# A nanobody against a Tc1-like transposase DDE domain

The site on this Tc1-like transposase DDE domain-containing protein, from Eumetazoa, posed a problem of mixed chemistry. Alanines on a helix and aliphatic side chains on the neighbouring loop and strands lay among acids, arginines and histidines. A binder had to cover the nonpolar surface while leaving the polar groups with partners or access to water.

Target sequence: MEKLQNYIAEVSAIDFNRLHFFDASSVVVTSGNLSRGHSAVGKPAFEVQRYASNATYTVNLLHSVNGISHFNILRGPSNGLELLQFFEEALEQVDALENPVVKINDVIVMDNCGFHHGNDVEPNLRDMLHDERRAHLIYQPPYHPCFNTCKQCFHFMKTVLRRYTTYTEKYTELCISDALQMITAGHSRQFFKFCGYL

Starting nanobody (VHH) sequence: DVQLQESGGGLVQAGGSLRLSCAASGSTDDLLLMGWWRQAPGKEREFVARIMNDGDIKLADSVKGRFTISIDSAENTLALQMNRLKPEDTAVYYCFAVKYTSYWGQGTQVTVSS

Predicted structure:
């Protein structure tokens, strides 16, 4: 409760156009009959999965009211070094007018759980953001995923991926990229409105 | 860490003026912003004003034109000049600062008599 009230005070004081939300989501792609083996056959689902090819992708996403600030796609899980690499990439991104997408004095919002990977990740990230943009990092309140606009982006992405299951199984990274690129500034403003920032 | 100490509260008649100050000490380099919130008895905390480290100022609609916020960077002292005070401005005024989390002062009472 106190952490929620503190977060509300912080974001109320910050213009919403300075906010960038970070989150990661997993995409699991299976080829074969994984979904059918659990309930219909009477055998444990693990036997069906043993013969299926599974791939797990991690989608890292930075999102603002203007759209996707940056994303990347990892084969497998993320870690602290991959998080730092993600933000190095994000700081290089420019908009259509050649202006940096992460601007001077912008604010990055993420959950605190992302800093449990490795010892020096948080200090290094804070230093990188400060040195490059004078940008600041704040934490969203625990147990309140509704404040992270990336959740809306991932829902949108996964809805698109389900529509094209066969293509997604074969061209997973391309399908993820195409789905995220369908998110417009208009969508992004609606996601901010849904989360209460507009 | 950052420590905040408010001063300048008190009793003032409606139409009068009051100047609040907030001294920041500790790890005060690279603060993102400093500002003021207020809380009247039985009400939720209400945003009043803040100044960003780039000089950008935001004031609540209820105080625009009456309150002025400023900061003395050399002294790390935030000021709130409150003019044309109304009884509805009566509250405890809290200094707050943001670095990567928020820091709060103990509060100073402002009472505006009719």
């Amino acid at each position: 409760m106190e952490k929620l009230q503190n977060y509300i005070a912080e974001v109320s004081a910050i213009d919403f156009n300075r906010l960038h939300f970070f989150d990661a989501s997993s995409v699991v792609v299976t080829s074969g009959n994984l979904s059918r083996g659990h309930s219909a056959v009477g055998k444990p689902a693990f036997e069906v999965q043993r013969y299926a090819s599974n791939a797990t992708y991690t989608v890292n996403l930075l999102h603002s009211v203007n759209g996707i600030s940056h994303f990347n796609i990892l084969r497998g899980p993320s870690n602290g070094l991959e998080l730092l690499q993600f933000f190095e990439e994000a700081l290089e991104q420019v908009d259509a007018l050649e202006n940096p997408v992460v601007k001077i004095n912008d604010v990055i919002v993420m959950d605190n759980c992302g800093f449990h990977h490795g010892n020096d990740v948080e200090p290094n990230l804070r230093d990188m953001l400060h040195d490059e943009r004078r940008a600041h990092l704040i934490y969203q309140p625990p147990y309140h995923p509704c404040f992270n606009t990336c959740k809306q982006c991932f829902h949108f992405m996964k809805t698109v991926l389900r529509r094209y299951t066969t293509y997604t199984e074969k061209y997973t990274e391309l399908c993820i990229s195409d789905a995220l690129q369908m998110i417009t500034a208009g969508h992004s403003r609606q996601f901010f409105k849904f989360c209460g920032y507009l | 860490d950052v420590q905040l100490q408010e001063s300048g509260g008190g009793l003032v008649q409606a139409g009068g003026s009051l100047r609040l100050s907030c001294a920041a000490s500790g790890s005060t380099d690279d603060l993102l912003l400093m500002g003021w919130w207020r809380q009247a008895p039985g009400k939720e905390r209400e945003f009043v004003a803040r100044i960003m480290n780039d000089g950008d100022i935001k004031l609540a609609d209820s105080v625009k034109g009456r309150f002025t916020i400023s900061i003395d960077s050399a002294e790390n002292t935030l000021a709130l000049q409150m003019n044309r005070l109304k009884p509805e401005d009566t509250a405890v005024y809290y200094c707050f600062a943001v670095k990567y989390t928020s820091y709060w002062g103990q509060g100073t009472q402002v009472t505006v008599s009719s």

All structures and binding outcomes described here were computed, not measured. Residues are numbered sequentially along each chain, not by an antibody scheme. Every mutation was made in the binder, on the best design so far, called the reference.

## The helix face and the CDR1 contacts

F96, in the binder's CDR3, rested on A13 of the target helix and was changed to isoleucine. In the model, F96I rendered the binder far less sticky toward the target. I96 found no lasting contact, binder L33 and R50 both came away from target A13, and R50 lost its salt bridge to target D15. The ring probably supplied reach that helped seat its neighbours too.

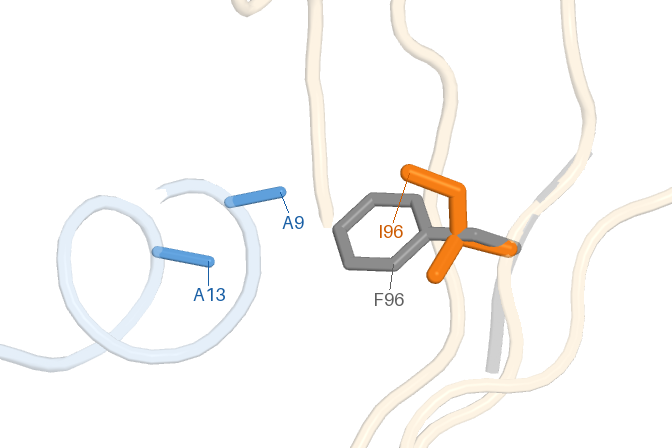
F96I is shown with the old side chain in gray, the new one in orange, and target A9 and A13 in blue. The close-ups each come from a single predicted structure, whose polar contacts are dashed; some don't hold up in repeat predictions, and the text doesn't count them.

In CDR1, binder D30 lay against target H130 and hydrogen-bonded to it, while its backbone bonded to target H136. Predicted binding strength for the D30S variant seemed level with the reference. Serine kept only the backbone bond, suggesting that the H130 contacts contributed little. Like every variant that merely tied, it was not carried forward.

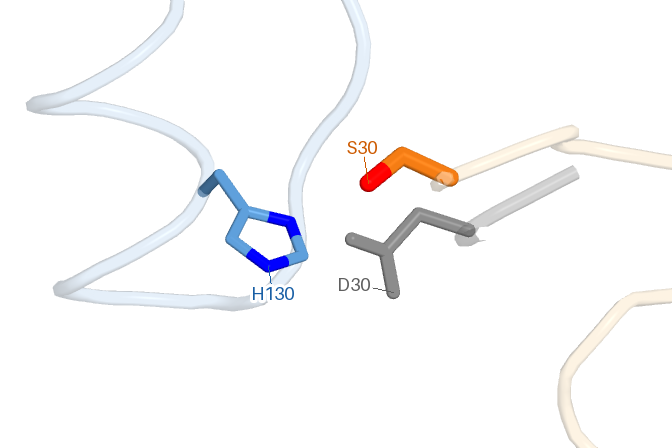
D30S is shown beside target H130.

Binder L32 nestled against target I14, V107 and H136. Relative to the reference, L32R was predicted to leave the binder far less potent at binding. The variant could not be placed reliably on the target, so its contacts were unknown. A likely difficulty was the cost of stripping water from a charged group to put it against aliphatic side chains.

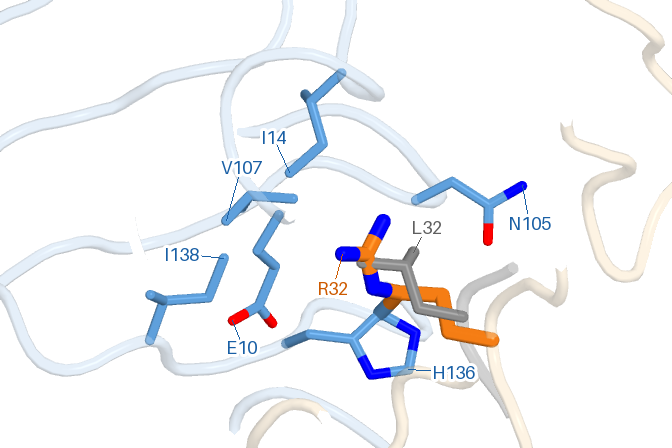
L32R is shown with target E10, I14, N105, V107, H136 and I138.

## CDR3 beside the target's R126

Binder Y100, which leaned on target R126, was replaced with arginine. In the calculation, Y100R made the binder stickier toward the target, and this variant became the reference. R100 still lay against R126, bringing like charges close together. Guanidinium groups can stack despite their charge, but the contacts did not explain the gain.

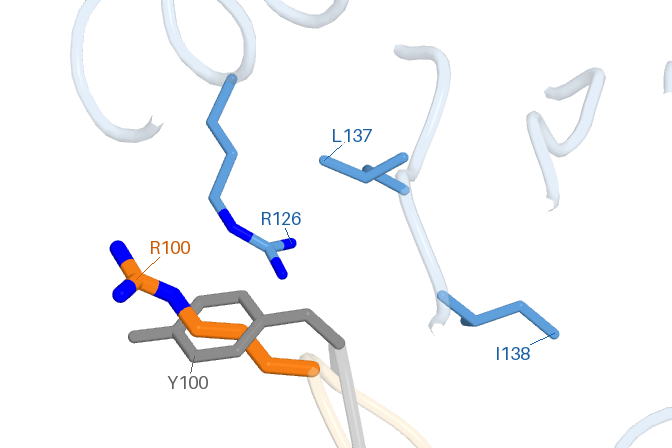
Y100R is shown with target R126, L137 and I138.

## Around the target's A13

L33, in the binder's CDR1, sat against target A13. Computed binding strength for the L33R variant seemed far lower than for the reference. No trustworthy bound arrangement emerged. An alanine methyl offers nothing to a charge, so the longer, strongly hydrated arginine was probably hard to accommodate there.

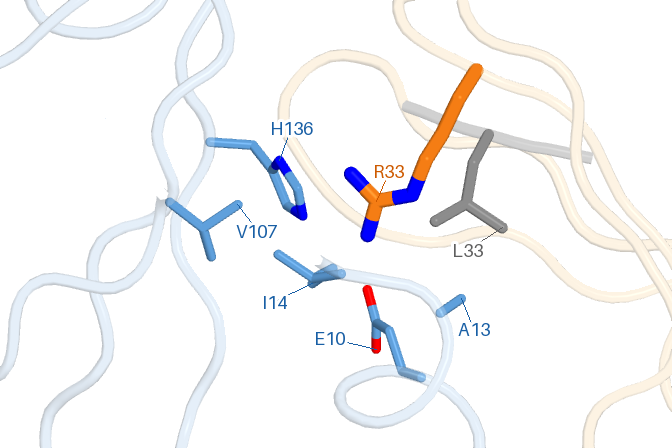
L33R is shown among target E10, A13, I14, V107 and H136.

Binder R50, in CDR2, lay across target A13, hydrogen-bonded to its backbone and formed a salt bridge with target D15. R50F was predicted to render the binder far less potent at binding than the reference. The geometry of the complex became uncertain. Phenylalanine could in principle cover an alanine, but it could supply neither the hydrogen bond nor the positive charge, which may account for the loss.

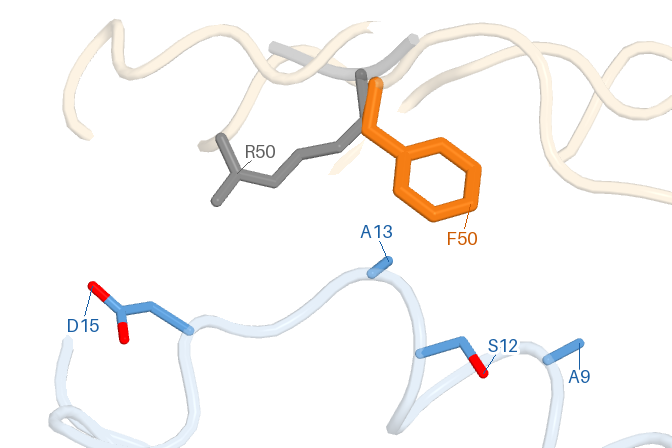
R50F is shown with target A9, S12, A13 and D15.

## Near the target's H130 and H136

Binder N53 only grazed target N105 and H136. As modelled, N53K left the binder about as sticky toward the target as before. The lysine made no persistent contact, although binder L33 picked up target I14. Position 53 seemed peripheral enough to leave a long, charged side chain in solvent.

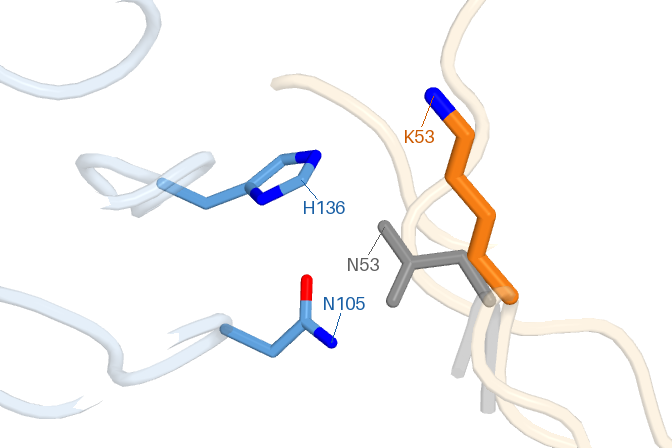
N53K is shown near target N105 and H136.

Binder D30, with its side chain on target H130 and its backbone bonded to target H136, was next changed to tyrosine. Expected binding strength for D30Y appeared level with the reference. The ring lay against H130 without the hydrogen bond, and the backbone bond persisted. There was apparently room for bulk here, but no reward for it.

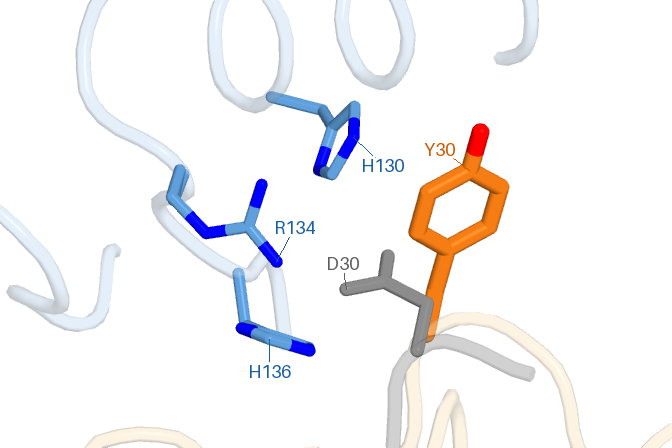
D30Y is shown with target H130, R134 and H136.

Binder L31 made only glancing contact with target H136. L31V was predicted to leave the binder about as potent at binding as the reference. Valine brushed H136 just as lightly, so shortening this side chain probably removed little from the interface.

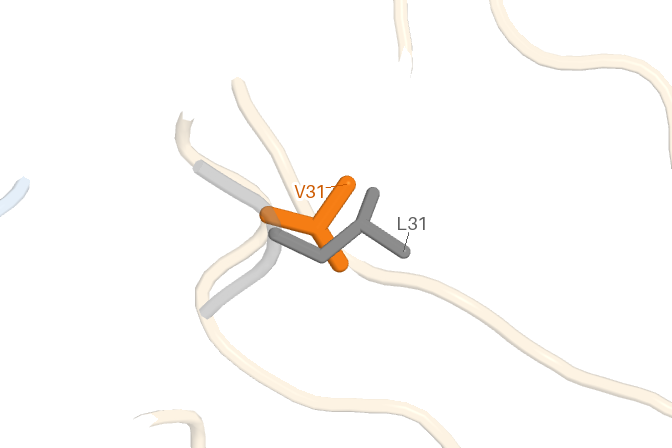
L31V is shown with no target residue close enough to be drawn.

## CDR2 and the target's R18

Binder D54 formed a salt bridge with target R18 and a hydrogen bond with target N105. In the model, D54S rendered the binder less sticky toward the target. Serine hydrogen-bonded to R18, but the charge pairing and the bond to N105 were gone. A neutral hydroxyl seemed only a partial substitute for a carboxylate beside this arginine.

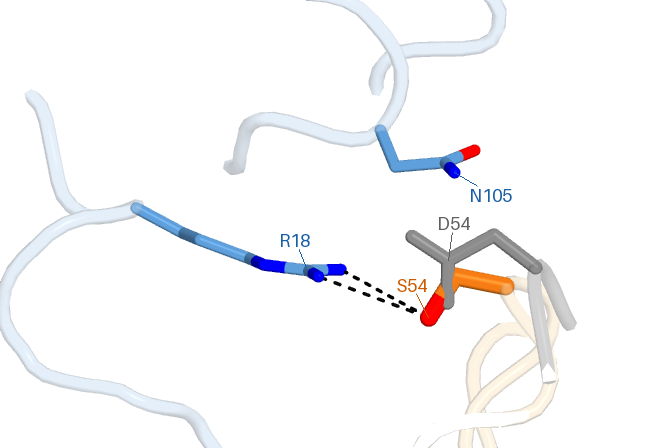
D54S is shown with target R18 and N105.

Binder M52 rested against the same target R18. Predicted binding strength for the M52S variant came out far lower than for the reference. The calculation gave no dependable placement from which to read contacts. Methionine can lie along an arginine's methylenes and flat face, and serine was presumably too short and polar to provide that surface.

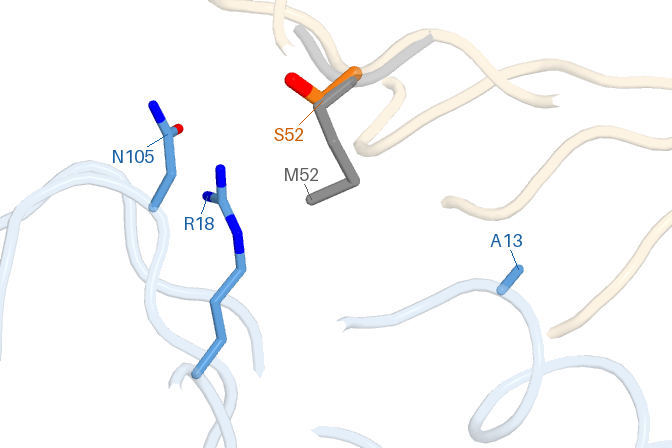
M52S is shown laid onto the earlier design's pose, with target A13, R18 and N105.

## CDR1 beside the target's H130 and R134

D30N removed the charge from the binder aspartate that touched target H130 and bonded through its backbone to target H136. The mutation was computed to leave the binder about equally potent at binding. Asparagine kept the packing and the backbone bond but lost the hydrogen bond to H130, implying that the negative charge was dispensable.

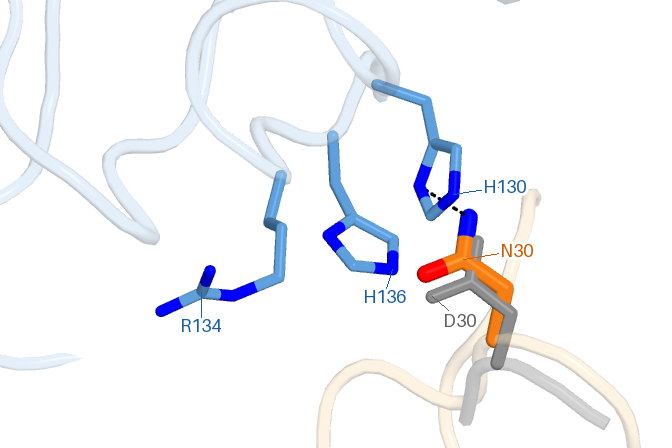
D30N is shown beside target H130, R134 and H136.

D30E instead kept the charge and lengthened that same side chain beside target H130. In the prediction, it made the binder no more or less sticky toward the target. Glutamate retained the aspartate's contacts and added a salt bridge to target R134. Such a bridge, if exposed, may barely repay the water and flexibility it costs. What all the residues tried at binder position 30 shared was the backbone bond to target H136.

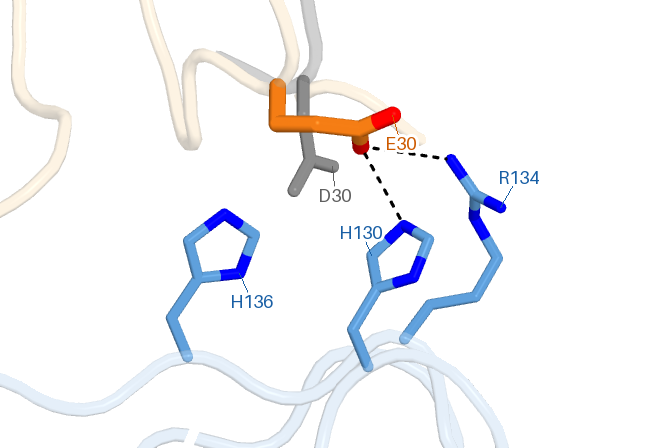
D30E is shown with target H130, R134 and H136.

## CDR3 between the target's R126 and E10

Binder R100, which lay against the like-charged target R126, was changed to aspartate. Predicted binding strength for R100D seemed higher than for the reference, and this variant took its place. D100 only skimmed target R126, L137 and I138, with no steady salt bridge, while binder T101 gained a hydrogen bond to target E10.

Relief of repulsion may have helped, but charge alone could not be the explanation, since arginine had itself improved on tyrosine. Perhaps the residue at this position influenced how the CDR3 loop settled.

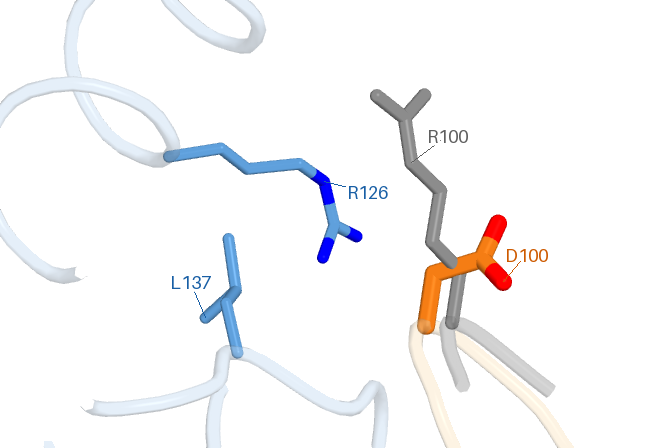
R100D is shown with target R126 and L137.

## The nonpolar patch at the target's I14, V107 and I138

Binder L32, which spanned target I14, V107 and H136, was shortened to valine. Relative to the new reference, L32V was predicted to render the binder far less potent at binding. V32 reached only H136. Binder R50 no longer lay against target A13, and binder N53 traded a hydrogen bond to target N105, present in this reference, for one to H136. Being nonpolar was apparently insufficient without the length to reach I14 and V107.

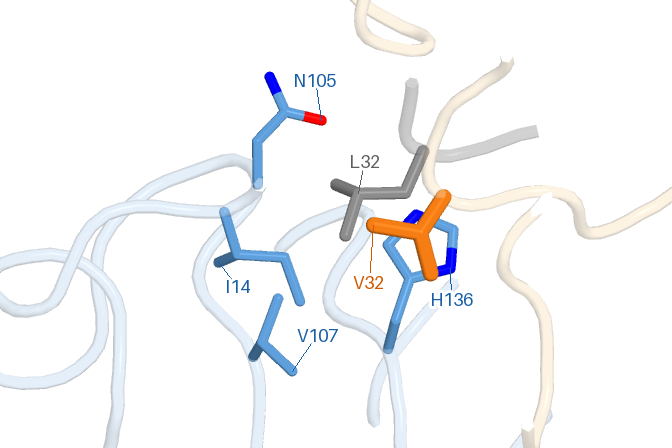
L32V is shown with target I14, N105, V107 and H136.

L32I kept the size of that binder leucine on target I14, V107 and H136, but moved its branch point. In the model, it made the binder less sticky toward the target. Isoleucine held V107 and H136 but missed I14, and the bond from binder T101 to target E10 disappeared. The penalty was milder than for valine, consistent with a patch that rewarded both the reach and the shape of leucine.

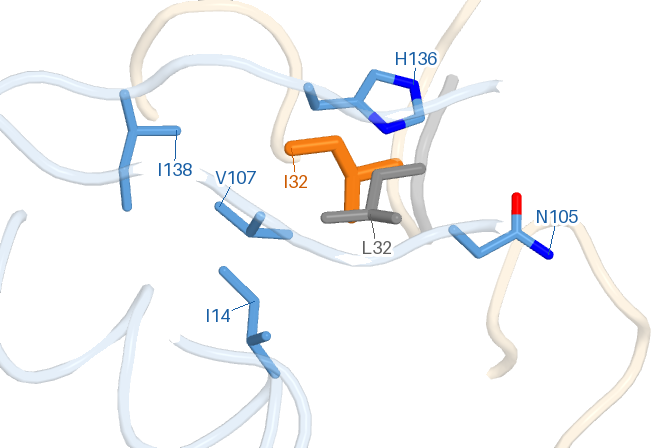
L32I is shown with target I14, N105, V107, H136 and I138.

Binder V98, in CDR3, sat against target E10. Computed binding strength for the V98M variant seemed lower than for the reference. Methionine kept E10 and extended to target I14 and I138. Binder L32 also reached target N105, and binder D100 closed on target R126 to form a salt bridge, but binder T101 lost its bond to E10. The larger side chain may have displaced the loop at a cost that the added contacts did not repay.

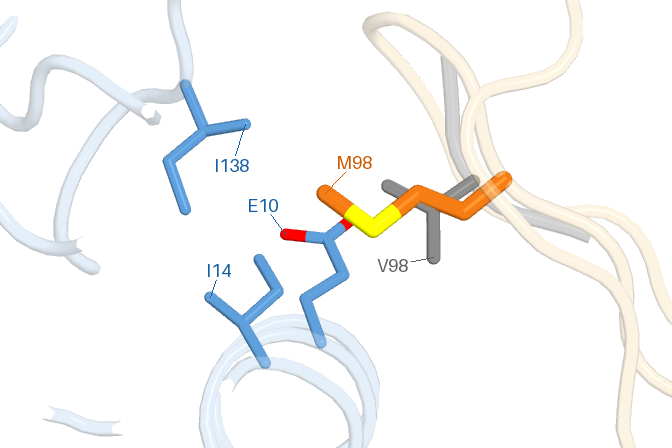
V98M is shown with target E10, I14 and I138.

## The whole interface

The best design was the R100D variant. Only Y100R and then R100D were carried forward, so it differed from the start by the net mutation Y100D. It was predicted to bind far better than the starting nanobody, and its interface was modelled with confidence.

Final sequence: DVQLQESGGGLVQAGGSLRLSCAASGSTDDLLLMGWWRQAPGKEREFVARIMNDGDIKLADSVKGRFTISIDSAENTLALQMNRLKPEDTAVYYCFAVKDTSYWGQGTQVTVSS

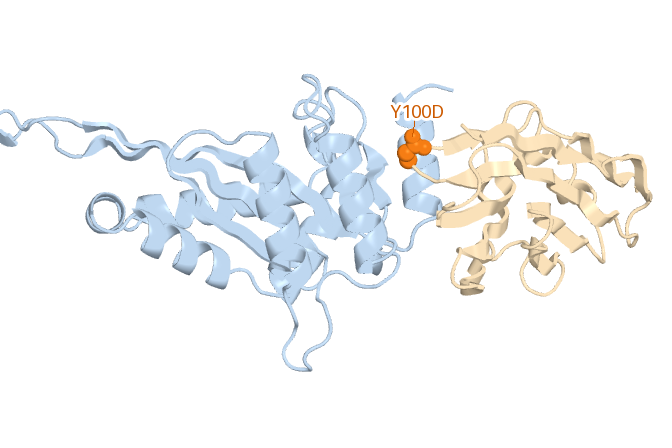
The final complex is shown with the target in pale blue, the binder in pale orange and the side chain changed by Y100D as orange spheres.

The predictions favored a closely fitted nonpolar centre, with binder L32 on target I14, V107 and H136, and binder L33 and the aromatic F96 over target A13. Around it they favored matched charges: binder R50 on target D15 and the A13 backbone, and binder D54 on target R18, with the long, nonpolar binder M52 alongside. Binder W37, F47, K58, T101, S102 and W104 also met the target helix, but were never mutated, so their importance remained untested.

In the binder's CDR3, the predictions preferred valine to methionine at 98, and aspartate to arginine or tyrosine at 100, although that aspartate made little direct contact. Binder positions 30, 31 and 53 tolerated the replacements tried without benefiting. The predictions argued against arginine at 32 or 33, beta branching at 32, smaller side chains at 52 or 96, and uncharged replacements at 50 or 54. Extra contacts alone were no guarantee of stronger predicted binding.